# Shaping a small helical binder against Cad96Ca

A lone tryptophan sits among phenylalanines, valines and scattered charged residues on one largely helical face of Cad96Ca, a tyrosine kinase receptor from the spider Araneus ventricosus. That face was the site for a 73-residue minibinder. Everything said here about structure and binding comes from computed predictions, not measurements.

Target sequence: MAPEAIEKQRFNIFTDVWSFGVFMWEVFKLGKEPYPEIRNADILQFLKLGYRLEQPHCTKAWYDIMFSCWNIQPRARPRFKELVQKIEVVMEADCTYTVLS

Starting binder: SEREKLVMAVMPAAAIVLRYYDEYDDDDDDDDDARSRRLRAFMSEILKLLRKSKSPESLIVALFALARAFIRQ

Modelled complex:
């Protein structure tokens, strides 16, 4: 959940982008919960201090996409159209890259 | 690996839904709480399928059904 959604209890396109970034992380973790050792009440402060979910087992290209969704500034986050384009580029690149990193 | 196949099944399905999930210019500051709920529900259902899935093949079938249901509305 985006920091401003936690603070203001508002959901909009910018908070949806953040949530999608977290969803990507969860997919790469095969459905594991984010922030497993952080109480829900403490998540807002964790994010305000600049901490983010760590890179899961994935390429940096994938991590860069999900990380871009977690900008503290809502308007600096990518739009869904941009996210789709970025995902498609990385999926194509992975098809041509056969060596696991 | 099985893990890579699972991820590669989910990401295309998610991208399909995102293409349909359009950002509309809405005058309302409280905009589209219903749309946000639909997207979050979709993501939650994918994660449930992913946690329960025993094979990439069954996951792919379930994901396409879920994505079509989301789009069709």
């Amino acid at each position: 959940m985006a920091p401003e959604a936690i603070e203001k209890q508002r959901f909009n396109i910018f908070t949806d982008v953040w949530s999608f970034g977290v969803f990507m992380w969860e997919v790469f973790k095969l459905g594991k919960e984010p922030y497993p050792e952080i109480r829900n009440a403490d998540i807002l402060q964790f994010l305000k201090l600049g901490y983010r979910l760590e890179q899961p087992h994935c390429t940096k290209a994938w991590y860069d996409i999900m990380f871009s969704c977690w900008n503290i500034q809502p308007r600096a986050r990518p739009r869904f159209k941009e996210l789709v384009q970025k995902i498609e580029v990385v999926m194509e690149a992975d098809c041509t890259y056969t060596v696991l990193s | 690996s099985e893990r890579e196949k699972l991820v590669m099944a989910v990401m295309p399905a998610a991208a399909i839904v995102l293409r349909y999930y359009d950002e509309y210019d809405d005058d309302d500051d409280d905009d589209d709480d219903a749309r946000s709920r639909r997207l979050r529900a979709f993501m939650s259902e994918i994660l449930k399928l992913l946690r329960k899935s025993k094979s990439p093949e069954s996951l792919i079938v379930a994901l396409f059904a879920l994505a079509r249901a989301f789009i069709r509305q």

The binder met the target through its first two helices, which were joined by an aspartate-rich loop. Each design made one or two swaps in the best binder so far, the incumbent, and was compared with it.

## The first helix and the target's phenylalanines

The predicted effect of Ala14→Gly was weaker binding. In the binder's first helix, the alanine's methyl group had rested against the target's Phe20, which glycine only grazed. The binder's Arg40 also lost the target's Phe11. Glycine removes nonpolar surface and makes a helix more flexible, and either could have contributed.

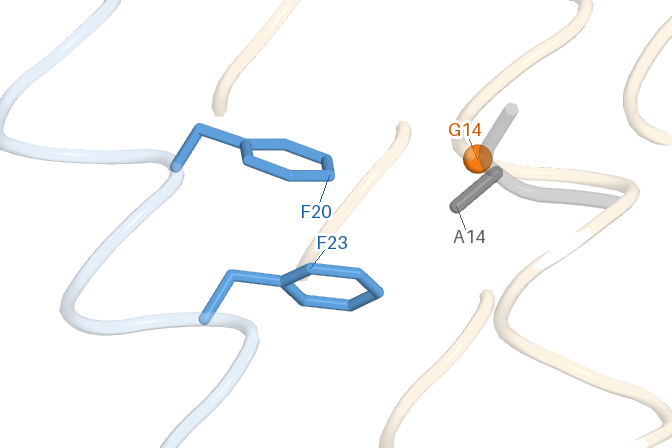
Ala14→Gly beside the target's Phe20 and Phe23, with the old side chain in gray, the new one in orange and target residues in blue. In every panel, a dashed line is a polar contact in that particular model; the description keeps to bonds found in a majority of the models.

With Leu18→Glu and Asp29→Gln together, predicted binding fell far short of the incumbent's. Leu18, on the first helix, had nestled among the target's Phe20, Phe80 and Val84. Glutamate left both rings and lay against Lys81 and Val84, and the whole binder shifted. Loop position 29 merely traded a faint touch on the target's Arg10 for one on Phe11. A charge in a greasy patch was the more plausible cause, though the swaps were not separated.

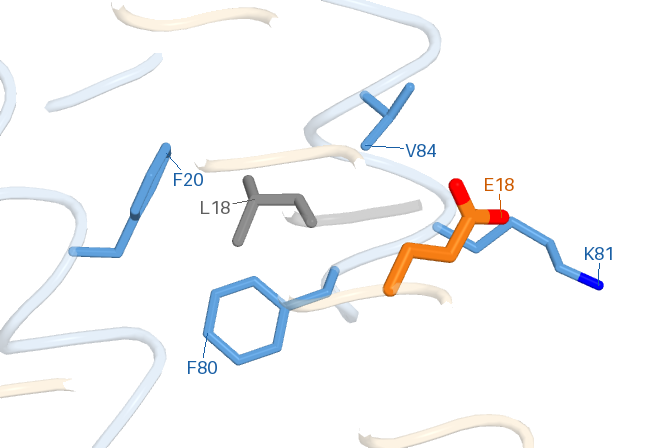
Leu18→Glu with the target's Phe20, Phe80, Lys81 and Val84.

The complex carrying Leu18→Tyr and Met43→Ile was predicted to be far less tight. The variant could not be placed reliably, so its contacts were unknown. Met43, on the second helix, had lain across the target's Ser19, Phe20 and Phe23, so both swaps altered neighbors of Phe20. Tyrosine is bulkier than leucine, and isoleucine is shorter and stiffer than methionine; either might have spoiled the fit.

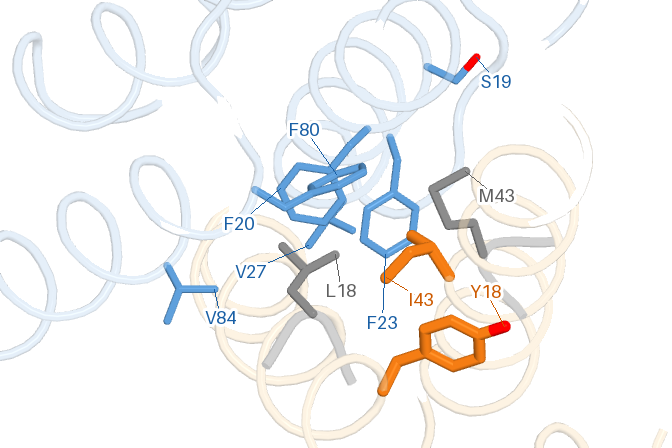
Leu18→Tyr and Met43→Ile, laid onto the earlier design's pose, with target residues including Phe20, Phe23 and Phe80.

## Around the target's Val27 and Trp62

Given Leu47→Ala and Arg72→Ser, the binder was expected to hold the target more loosely. Leu47 had reached from the second helix to the target's Phe23, Glu26 and Val27, whereas alanine only brushed Glu26 and Gly31. The binder's Val7 and Met8 lost contacts too. Position 72, on the third helix, had no lasting contact in either form, which suggested, without proving, that the shortened side chain at 47 was responsible.

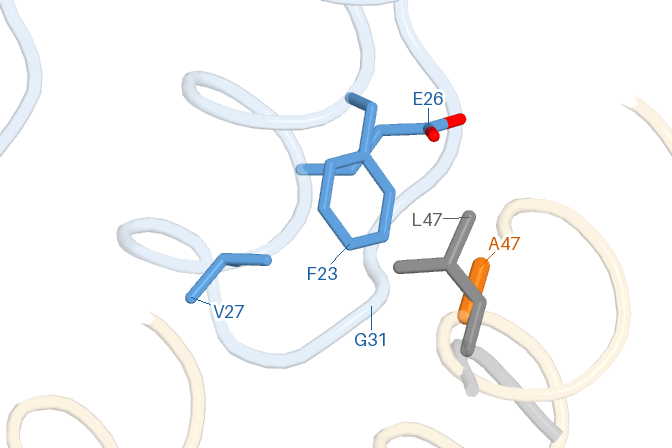
Leu47→Ala with the target's Phe23, Glu26, Val27 and Gly31.

Met11→Leu with Tyr21→Leu, both on the first helix, had the predicted effect of stronger binding. Met11 had touched the target's Met24, Trp62 and Ile87; leucine kept Trp62 and met Phe28. Leu21 kept the target's Phe80 but gave up the tyrosine's contact with Ile13 and its hydrogen bond to Asp16. The binder's Met8 meanwhile moved from the target's Met91 to Trp62. Compact nonpolar side chains may have sat better against these aromatic rings, but neither swap could be credited alone. Both were carried forward in the new incumbent.

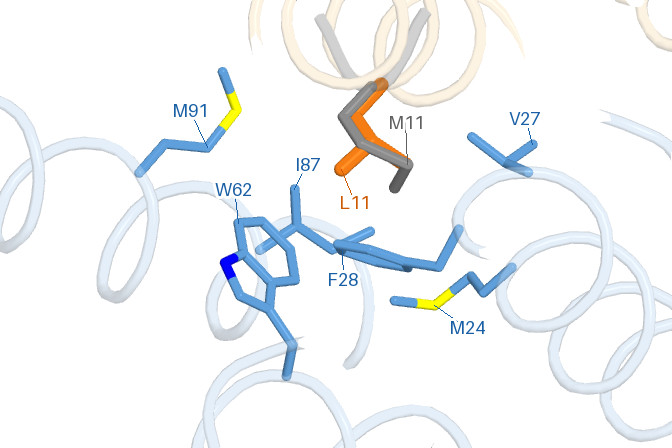
Met11→Leu with target residues including Met24, Phe28, Trp62 and Ile87.

The Val7→Ile variant outperformed that incumbent in predicted binding. Valine, near the start of the first helix, had covered the target's Val27 and Phe28, and isoleucine kept both while extending to Leu30. The binder's Met8 regained the target's Met91, and its Ser36 met Phe11. Isoleucine retains valine's branch next to the backbone and adds a carbon, which apparently filled spare nonpolar space. This design became the incumbent.

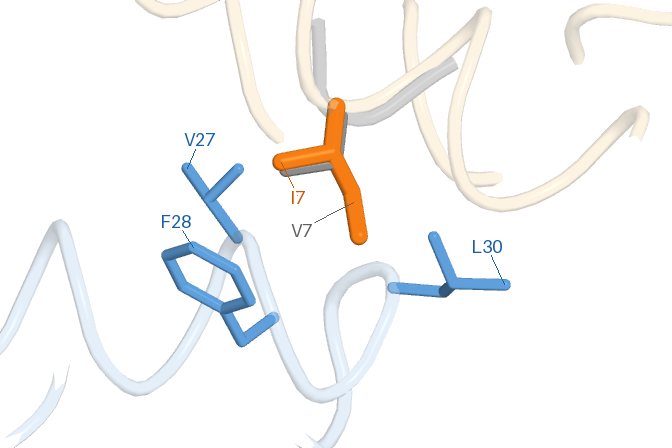
Val7→Ile with the target's Val27, Phe28 and Leu30.

## Both helices and the loop between them

The complex with Met43→Arg was predicted to be much less tight. Arginine still lay along the target's Ser19 and Phe23 but no longer met Phe20. The binder's Met8 and Val10 also lost nonpolar contacts, and its Asp31 lost a salt bridge to the target's Arg10. Arginine's stem can mimic methionine, but its charged tip needs water or a polar partner, which this aromatic patch probably could not supply.

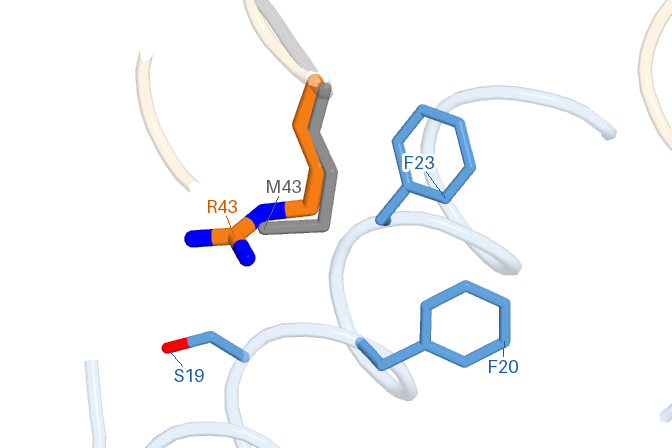
Met43→Arg with the target's Ser19, Phe20 and Phe23.

With Met43→Arg and Leu47→Val in place, the binder was expected to grip far more loosely. No dependable arrangement of the complex emerged. Valine would have shortened the reach toward the target's Phe23 and Val27, but the arginine had been very damaging by itself, so valine's share could not be judged.

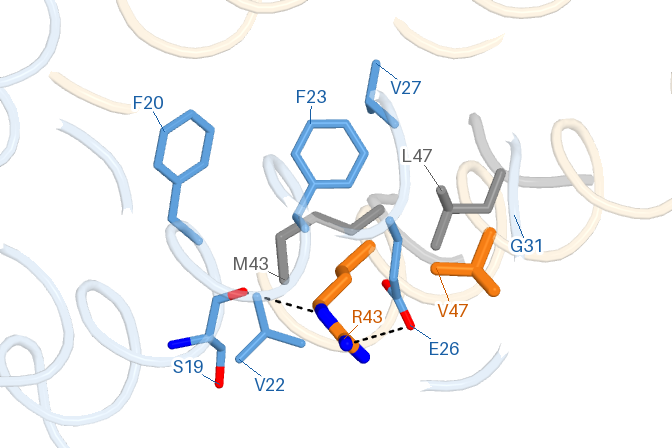
Met43→Arg and Leu47→Val with target residues including Phe20, Phe23 and Val27.

The computed effect of Met8→Arg with Ala14→Gly was much weaker binding. Met8 had lain against the target's Trp62 and Met91; arginine left both and hydrogen-bonded to Thr98. Gly14 made no sustained contact where alanine had met the target's Phe20, and the binder's loop lost salt bridges. Glycine alone had hurt the starting design, and exchanging nonpolar packing for a hydrogen bond may have added to the cost.

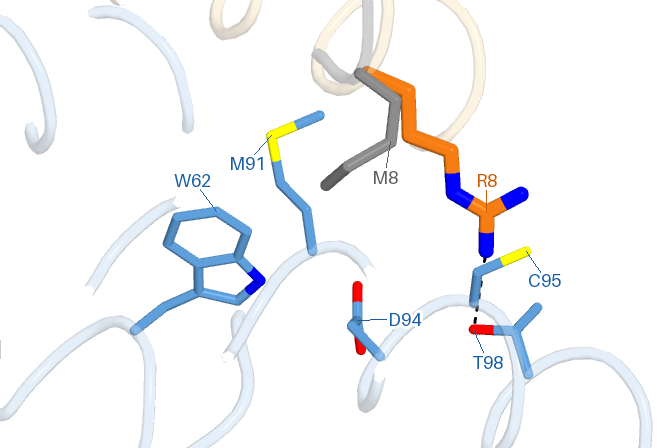
Met8→Arg with the target's Trp62, Met91, Asp94, Cys95 and Thr98.

The Asp33→Ser variant paralleled the incumbent in predicted binding. Both side chains, early in the second helix, only skimmed the target's Phe11. The binder's Asp28 and Asp31 lost their salt bridges to the target's Arg79 and Arg10 at no evident cost, perhaps because water competes well for exposed charges. The swap was not kept.

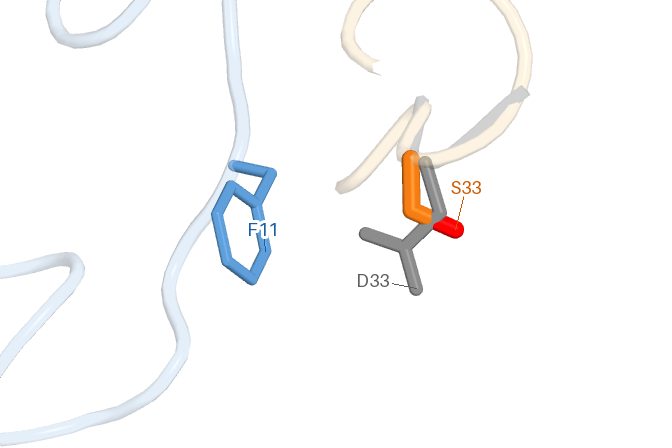
Asp33→Ser beside the target's Phe11.

The complex carrying Val10→Ala and Met43→Arg was predicted to be far looser. Its geometry was too uncertain to read contacts from. Val10, on the first helix, had touched the target's Phe23 and Val27, and alanine would have offered them less surface. The arginine could again account for the loss, leaving the need for valine unsettled.

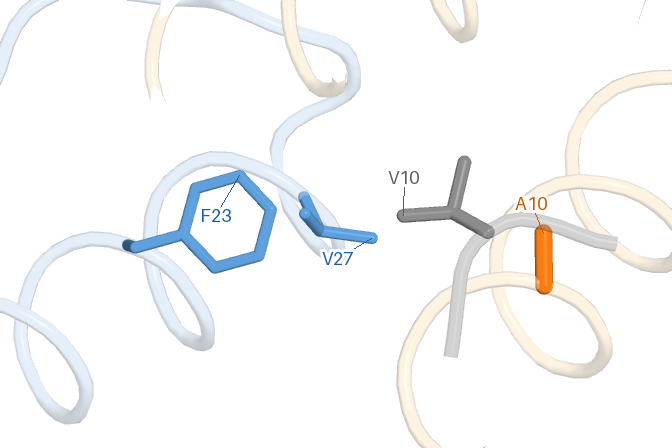
Val10→Ala, laid onto the earlier design's pose, with the target's Phe23 and Val27.

## The rim and its neighbors

After Arg3→Pro and Asp28→Gly, the binder was expected to hold the target much as before. Arg3 had hydrogen-bonded to the backbone of the target's Phe28 and His57 and leaned on Leu30 and His57; proline kept only Leu30. In the loop, Asp28 had met the target's Ile13 and Phe14 and paired with Arg79, while glycine scarcely reached Ile13. These contacts seemed to add little, although the binder's Met8 gained the target's Phe28 and may have compensated. The incumbent stayed.

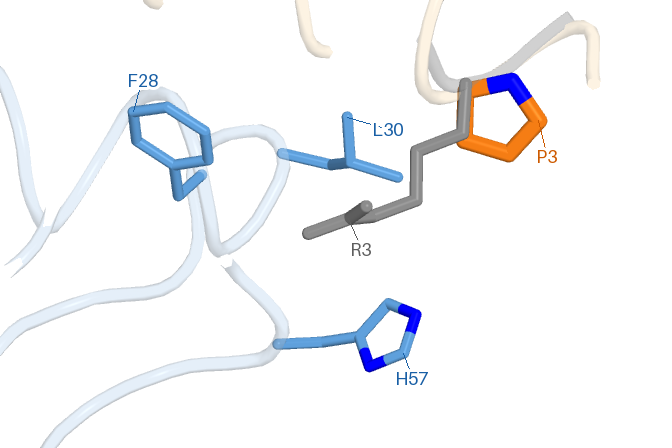
Arg3→Pro with the target's Phe28, Leu30 and His57.

The expected effect of Arg35→Phe was weaker binding. From the second helix, Arg35 had formed a salt bridge with the target's Asp16, which phenylalanine only brushed. The binder's Leu39 gained the target's Phe80, but its Met8, Val10 and Ala14 all lost nonpolar contacts. A ring cannot balance a carboxylate's charge, and losing that pairing may have unsettled the first helix as well.

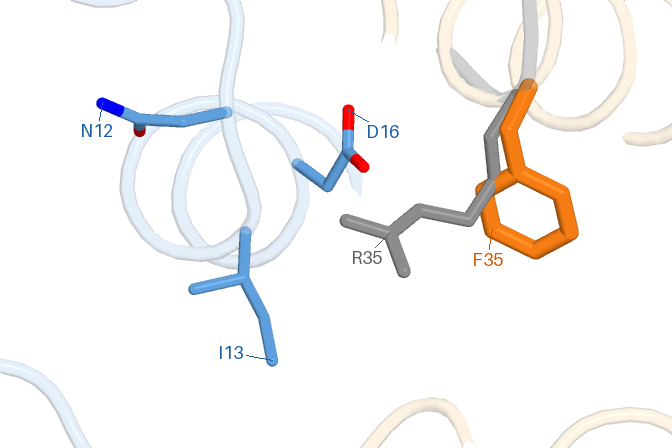
Arg35→Phe with the target's Asn12, Ile13 and Asp16.

The Asp31→Gln variant's predicted binding matched the incumbent's. Glutamine still lay against the target's Arg10, but without the aspartate's salt bridge, and the binder's Asp28 lost its pairing with the target's Arg79. A neutral polar residue seemed adequate at this loop position, though the swap was not retained.

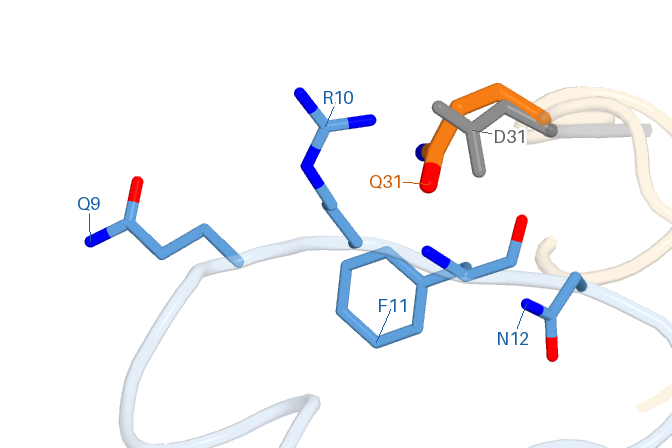
Asp31→Gln with the target's Gln9, Arg10, Phe11 and Asn12.

## The start of the first helix

The complex with Arg3→Glu and Met8→Arg was predicted to be far less tight. Glu3 kept the target's Leu30 but lost the backbone hydrogen bonds. Arg8 left the target's Trp62 and only grazed Met91, Asp94, Cys95 and Thr98. Position 3 had already accepted proline, and both designs containing Arg8 had fared badly, so suspicion fell on position 8. That swap was never tested alone, however, and glutamate's negative charge may also have mattered.

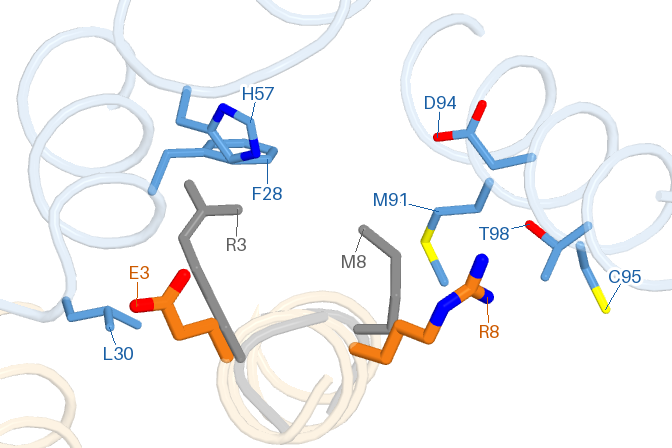
Arg3→Glu and Met8→Arg with target residues including Leu30, His57 and Met91.

With Ile7→Leu, the binder was expected to hold the target much more loosely. Leucine kept the target's Val27 and Phe28 but missed Leu30. Along the same helix, the binder's Met8, Val10 and Ala14 lost the target's Trp62, Phe23 and Phe20, respectively. Valine had not reached Leu30 either, so that contact hardly explained so large a drop. Leucine branches one carbon farther from the backbone than valine or isoleucine, and that shape may have nudged the helix out of its seat.

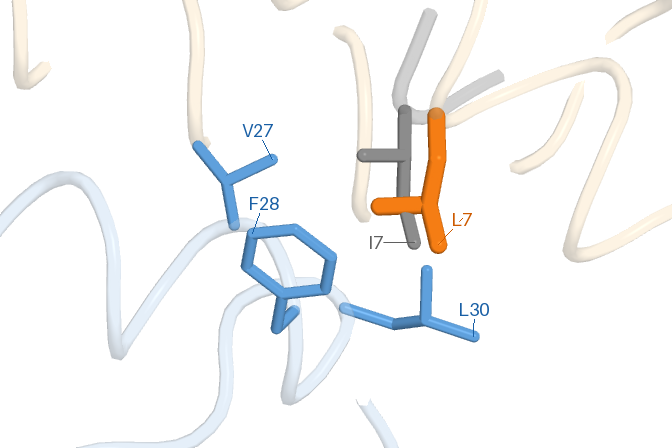
Ile7→Leu with the target's Val27, Phe28 and Leu30.

Arg3→Gly with Asp29→Gln was predicted to leave binding neither stronger nor weaker. Glycine gave up the arginine's hydrogen bonds and barely reached the target's Leu30. Gln29 lost the aspartate's salt bridge to the target's Arg75, and the binder's Asp28 parted from the target's Arg79. These outlying polar contacts again appeared dispensable, and the incumbent remained.

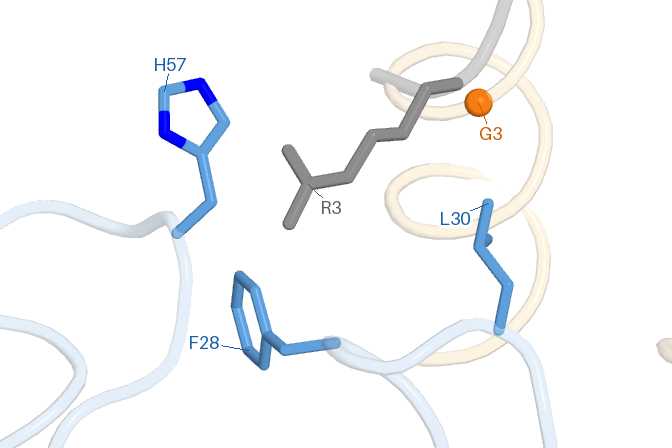
Arg3→Gly with the target's Phe28, Leu30 and His57.

## The whole interface

The best design overall carried Val7→Ile, Met11→Leu and Tyr21→Leu. Its interface was modelled with confidence, and it was predicted to bind better than the starting binder.

Final binder: SEREKLIMAVLPAAAIVLRYLDEYDDDDDDDDDARSRRLRAFMSEILKLLRKSKSPESLIVALFALARAFIRQ

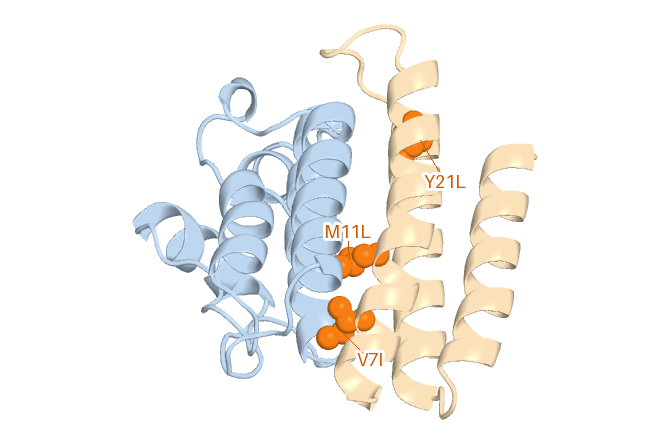
The final complex, with the target in pale blue, the binder in pale orange and the side chains that differ from the start as orange spheres.

## What this target wants from a binder

The predictions favored well-fitted nonpolar side chains along both contacting helices. On the first, binder position 7 did best with isoleucine against the target's Val27, Phe28 and Leu30. Leucines at 11 and 21, favored as a pair, covered the target's Phe28, Trp62 and Phe80. Alanine was preferred to glycine at 14, beside the target's Phe20. Evidence from paired swaps also supported keeping Met8 near the target's Trp62, and Leu18 among its Phe20, Phe80 and Val84.

On the second helix, the predictions favored Met43 across the target's Phe20 and Phe23, Arg35 opposite its Asp16 and, less certainly, a full-sized leucine at 47. Binder positions 3, 28, 29, 31 and 33 tolerated the loss of their charges, so their hydrogen bonds and salt bridges seemed a low priority.

The clearest things to avoid were arginine at 43 and leucine at 7, followed by glycine at 14 and phenylalanine at 35. Charged residues at 8 and 18 were probable liabilities too. Overall, the models favored keeping charge out of the nonpolar patches and matching their shape closely, since even exchanging isoleucine for its isomer brought a large predicted loss.